How does a small helical protein grip a surface where charged and oily side chains lie side by side? That is the problem posed by the FAD assembly factor SdhE from Candidatus Pelagibacteraceae. Covering oily groups is generally favorable, but covering a charge strips away its water, a cost that needs repaying.

All binding verdicts here come from evaluating computer-predicted structures, with nothing measured.

The target: MNKLDAIKRKIKYRSEYRGIKEMDLLLGSFVKKYINIFDYNELLSLYEILEKDDDVIFKWYTGKKENINIPKNKVSDTLKKFKLK

The starting binder, a 70-residue minibinder with no reliably predicted position on the target: MSPEEIREAIARLEALKDSYENELVEVSAQQDAGGGLSRREMAELHRRDRELHRIVVRIQRAIDALKAML

Co-folded model of the target and the binder:
């Protein structure tokens, strides 16, 4: 198993086993769309976001203010703009 | 720092990152094998996994900052 495969498997697991139903749908859909598009460093950034508690991610996603616990980068900017259909 | 010193620092950080990434792959393999591990042992692997990911991300951030100086 190489490092790219390892991080992808962890991202898939982390996105599917959340405590909030709305976050399962949002993050699961986001991961399905981008898991094979993001490169390794972007997947590291994605995993850092997924390590946060659901309420932290939700408040950041829906809020107007920057959240110091969610780093601002290409991946988080992409997630912030991502919408469920 | 000179450009040469920046490049040397990047190279050392890349080597350090590679070492931690190898450990992370090994932890992932142990998690996947799973058999014979207690709940406590699996929890230890998950804890170590999160620690290693944080280290790798911090090193990558340092590398990115140094590259931006070039």

## Tyrosine at 21

Does E21Y, in the binder's first helix, leave the target bound more firmly? The glutamate has no dependable contacts to give up. No, binding is predicted to be less firm. Trading a charge for an aromatic ring produces no settled complex, so contacts cannot explain the drop.

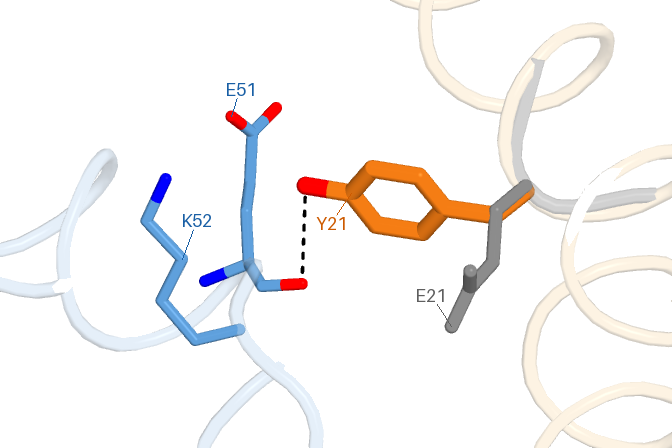
E21Y near target E51 and K52, with the old binder overlaid on the new pose; in close-ups, old side chains are gray, new ones orange and target residues blue. Only one of the repeated predictions is pictured each time, with dashes for its possible hydrogen bonds; the text counts only contacts that most of the models share.

## Glutamine at 21, tryptophan at 25

True or false: with E21Q and V25W, at first-helix positions without established partners, the binder no longer binds as well as the start? True, it is predicted to bind less well. A neutral amide and a large ring leave its placement just as uncertain.

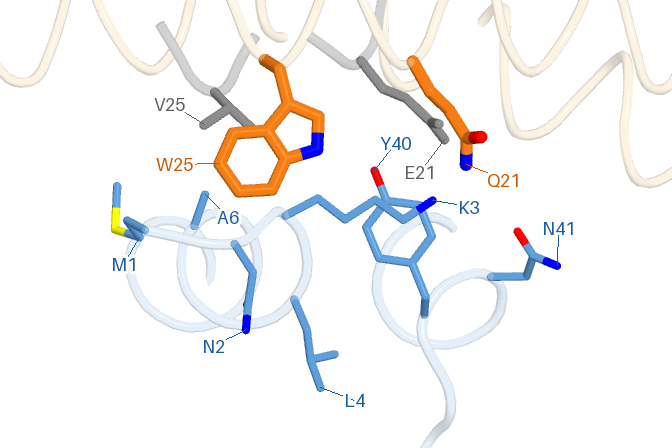
E21Q and V25W, with target M1, N2, K3 and Y40.

## Aspartate at 21, alanine at 24

Would you expect E21D and L24A, which shorten two first-helix side chains with no known contacts, to help the binder engage? No, they should hinder it, according to the prediction. There is still no trustworthy interface from which to read a cause.

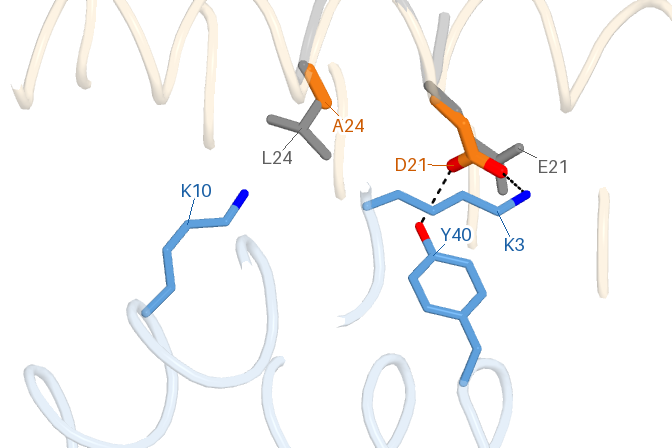
E21D and L24A, with target K3, K10 and Y40.

## Lysine at 21, arginine at 24

Do E21K and L24R, which put positive charges at those same positions, reduce the binder's hold? Yes, the predicted hold is reduced. Again no reliable complex forms, and the start remains the best design so far.

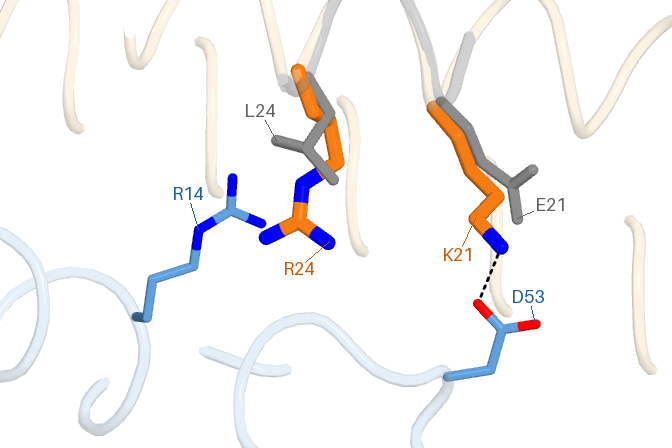
E21K and L24R near target R14 and D53, with the old binder overlaid on the new pose.

## Serine at 29, phenylalanine at 53

How does predicted affinity change with A29S in the first helix and H53F in the second, where neither old residue has a defined partner? It rises sharply, and both replacements are kept.

The binder now has a credible position. Its F53 lies against target I7, L44, Y47, E48 and E51, while S29 only grazes target M1. An oily ring plausibly suits the patch around I7, L44 and Y47 better than a polar histidine does, though the pair's effects cannot be separated.

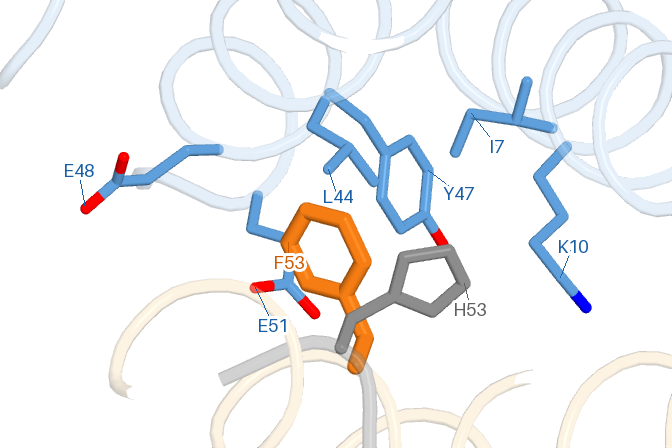
H53F, with target I7, L44, Y47, E48 and E51.

## Leucine at 53

Suppose F53L replaces the ring that rests on target I7, L44, Y47, E48 and E51: what happens to binding? It is predicted to improve, making this the best design so far.

Leucine touches target I7, K10 and Y47. Elsewhere, binder L24 meets target A6, binder Q31 hydrogen-bonds to target K10, and binder H46 rests on target Y13. The smaller, still oily side chain probably lets both helices settle more closely.

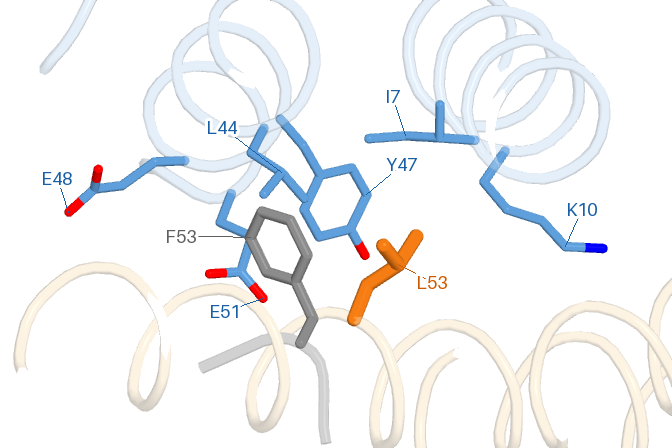
F53L, with target I7, K10, L44 and Y47.

## Alanine at 53, lysine at 61

Binder L53 sits against target I7, K10 and Y47, while R61, farther along the second helix, hydrogen-bonds to target S45 and forms a salt bridge with E48. Do L53A and R61K leave the target bound more firmly? No, far less firmly in the prediction.

Alanine reaches only Y47. Lysine keeps the E48 bridge but misses S45, and binder L24 leaves target A6. An underfilled patch is a likely cause, although the lost hydrogen bond may contribute.

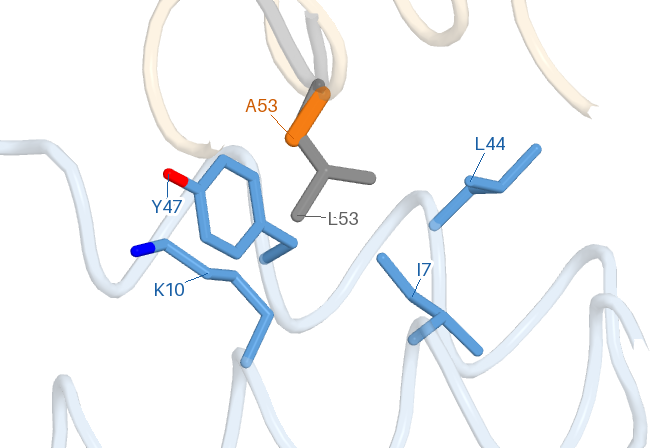
L53A, with target I7, K10, L44 and Y47.

## Arginine at 53, isoleucine at 56

True or false: L53R, at the contact with target I7, K10 and Y47, together with V56I, at the contact with target L44, weakens binding? True, and the predicted loss is large. The binder can no longer be placed reliably. A positive charge among oily groups and beside K10 seems the likelier culprit, but the bulkier isoleucine is not tested alone.

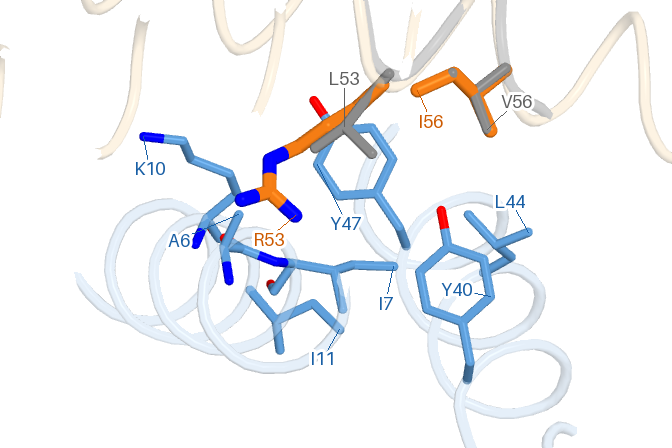
L53R and V56I laid onto the earlier pose, with target I7, K10, L44 and Y47.

## Asparagine at 28, tyrosine at 54

In the first helix, S28 touches target M1 and hydrogen-bonds to K10; in the second, R54 forms a salt bridge with target E51. Would you expect S28N and R54Y to help engagement? No, they are predicted to hinder it greatly.

Asparagine keeps only M1, and tyrosine finds no lasting partner. The contacts of binder L24, Q31 and H46 with target A6, K10 and Y13 also vanish. Losing polar anchors on both helices probably loosens the whole fit.

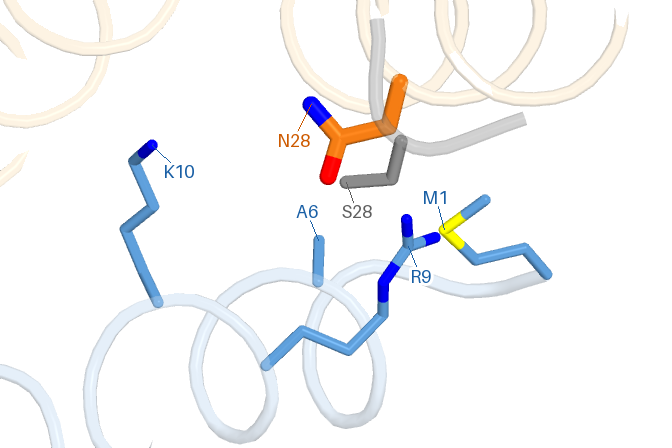
S28N, with target M1, A6, R9 and K10.

## Leucine at 32, glutamine at 61

Binder D32, in the first helix, pairs with target R9, and binder R61 with target E48 and S45. Do D32L and R61Q reduce the hold? Yes, the modelled hold is reduced.

Leucine lies against M1 and R9, and glutamine hydrogen-bonds to E48. Both still touch the target, but neutral contacts apparently fail to make up for the salt bridges.

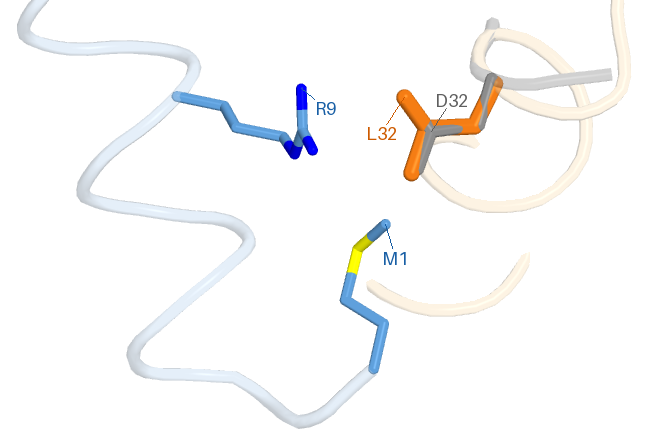
D32L, with target M1 and R9.

## Arginine at 21, isoleucine at 28

Binder E21 now forms a salt bridge with target K3 and a hydrogen bond with Y40, while S28 meets target M1 and K10. How does predicted affinity respond to E21R and S28I? It holds about steady, and the replacements are not kept.

The binder shifts, however. Its R21 touches target L44, hydrogen-bonds to S45 and pairs with E48, while I28 lies against target A6, I7, K10 and Y47. Binder L24 moves from target A6 to Y47, and binder V25 from target M1 and N2 to I7 and Y40. The first helix seems to take over ground held by the second, an even trade.

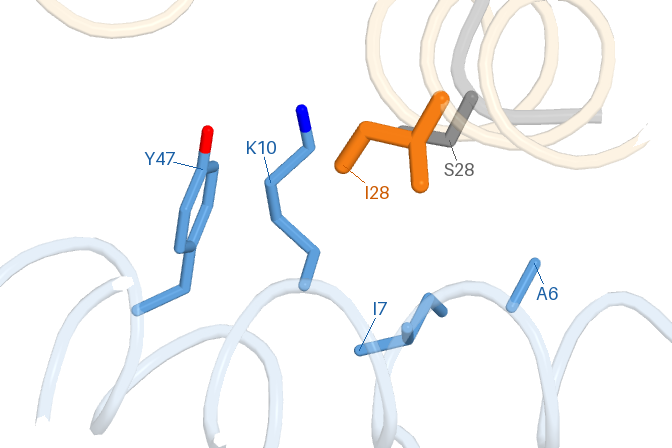
S28I near target A6, I7, K10 and Y47, with the old binder overlaid on the new pose.

## Tyrosine at 50

Suppose R50Y removes a second-helix arginine that sits close to the like charge of target R14: what happens to binding? It is predicted to weaken. Tyrosine only brushes target Y47 and E51. Relieving the repulsion brings no net gain, perhaps because the positive charge is also useful near the acidic E51.

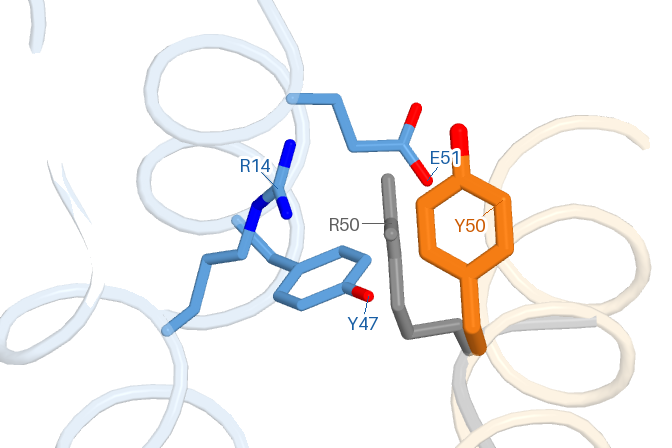
R50Y, with target R14, Y47 and E51.

## Threonine at 60

Binder Q60, in the second helix, rests against target L44. Does Q60T leave the target bound more firmly? No, less firmly, by the prediction. Threonine scarcely reaches L44. Its shorter side chain probably covers the leucine less well, and its branched shape is also less suited to a helix.

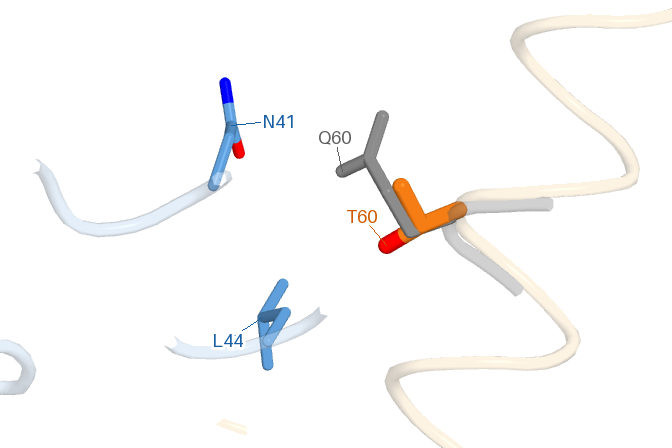
Q60T, with target N41 and L44.

## Methionine at 28, glutamate at 53

True or false: S28M, at the contact with target M1 and K10, together with L53E, at the contact with target I7, K10 and Y47, weakens binding? True, the predicted binding is far weaker, and no dependable complex remains. Glutamate might in principle pair with K10, but burying it beside I7 and Y47 is probably costly. Methionine also gives up the serine's hydroxyl, so the blame may be shared.

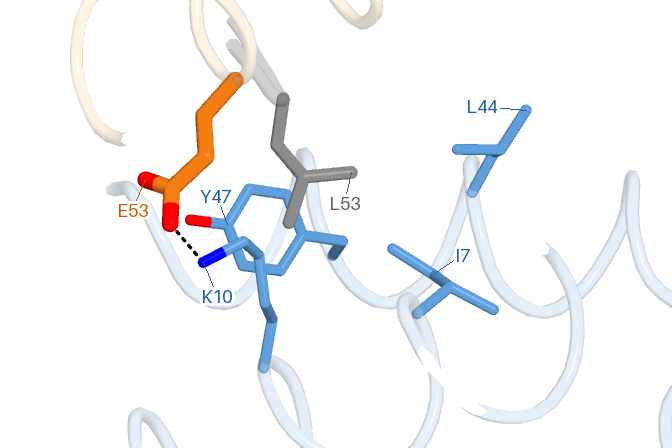
L53E, with target I7, K10, L44 and Y47.

## Phenylalanine at 28 and 53

Would you expect S28F and L53F to help, replacing the serine bonded to target K10 and the leucine against target I7, K10 and Y47? No, they should hinder predicted engagement severely.

Binder F53 keeps the leucine's partners, and F28 touches target M1 and K10 without a hydrogen bond. The contacts of binder L24, Q31 and H46 that arrived with F53L disappear, suggesting that the rings prop the helices away from the target.

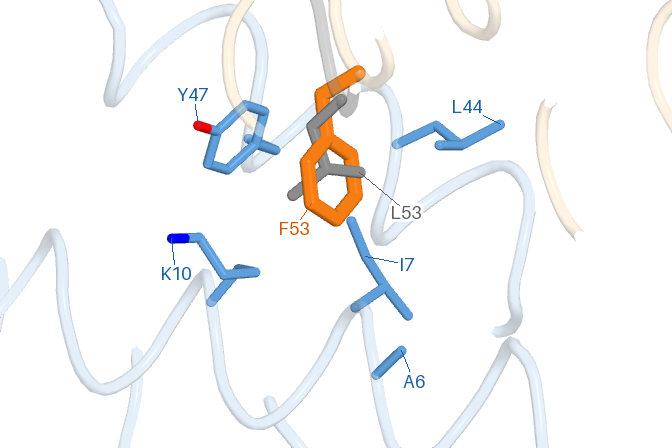
L53F, with target A6, I7, K10, L44 and Y47.

## Leucine at 21, asparagine at 57

Binder E21 bonds to target K3 and Y40, and V57, in the second helix, lies against target L44 and E48. Do E21L and V57N reduce the hold? Yes, the predicted hold is greatly reduced, and the binder's position becomes uncertain. One replacement removes a charge pair and the other puts a polar amide by an oily leucine, so either could be responsible.

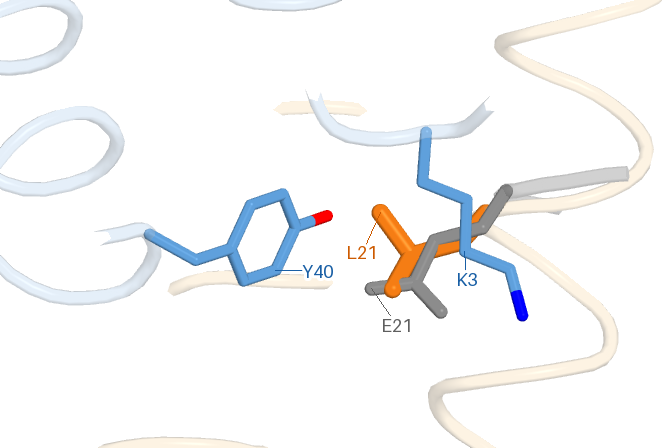
E21L, with target K3 and Y40.

## Phenylalanine at 49, isoleucine at 53

Binder D49 forms a salt bridge with target K10, one helical turn from L53 and its contacts with target I7, K10 and Y47. What do D49F and L53I do to predicted affinity? It falls.

Binder F49 takes over I7, K10 and Y47, while I53 meets I7, L44 and Y47. Binder S28, H46 and R50 gain contacts with target A6, K10 and E51, but L24, Q60 and R61 lose theirs with target A6, L44 and S45. The new ring may crowd the patch and tilt the second helix.

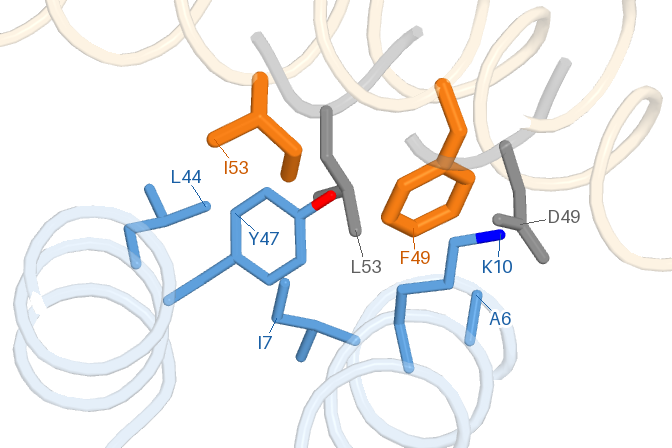
D49F and L53I, with target I7, K10, L44 and Y47.

## Proline at 25, leucine at 49

Suppose V25P alters the first-helix contact with target M1, N2 and K3, and D49L removes the salt bridge to target K10: what happens to binding? It is predicted to improve, and both replacements are kept.

Proline keeps the valine's partners, and leucine lies against K10. Binder S28 gains contact with target A6 and a hydrogen bond to R9, and the backbone of binder H46 hydrogen-bonds to target K10. Binder L24, Q31 and Q60 lose their contacts with target A6, K10 and L44.

Leucine may suit the lysine's oily stem while the backbone satisfies its charged tip. Proline, which usually disturbs helices, may reshape this one usefully. Neither can be credited alone.

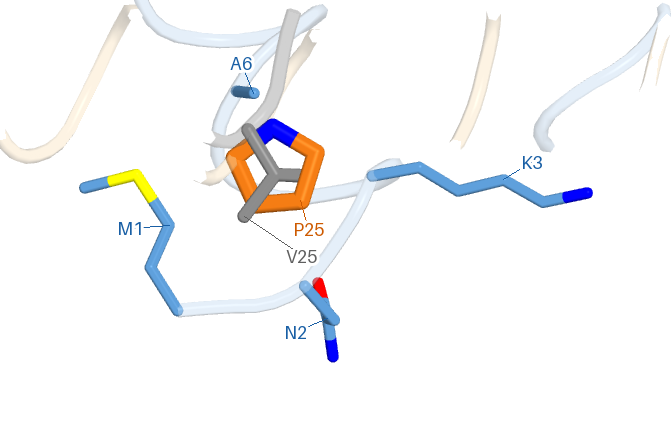
V25P, with target M1, N2, K3 and A6.

## What does this target want?

The best design overall carries V25P, A29S, D49L and H53L, and is predicted to bind far better than the start, with a well-defined interface: MSPEEIREAIARLEALKDSYENELPEVSSQQDAGGGLSRREMAELHRRLRELLRIVVRIQRAIDALKAML

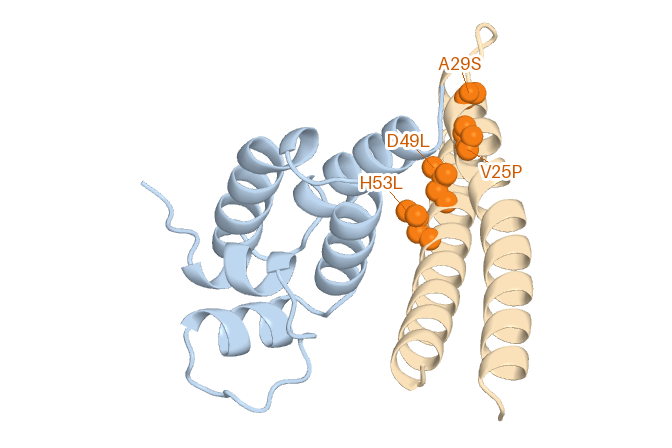
The final complex, with the target pale blue, the binder pale orange and side chains that differ from the start as orange spheres.

The predictions favor a medium-sized oily side chain at binder position 53, against target I7, K10 and Y47. Leucine beats phenylalanine directly, and designs with alanine, isoleucine or a charge there fare worse, though each carries a second replacement. Around it, binder L49 covers target K10, and V56 and V57 cover target L44.

At the rim, they favor complementary charges: binder E21 with target K3, D32 with R9, R50 and R54 with E51, and R61 with E48. Compact residues suit the first helix in this arrangement, with binder P25 against the target's first residues and S28 hydrogen-bonding to target R9.

The predictions discourage charge at 53, aromatic rings crowding 28, 49 and 53, tyrosine at 50, threonine at 60, and stripping the rim of its charges. The salt bridge from 49 is an exception, apparently dispensable when leucine takes its place alongside P25.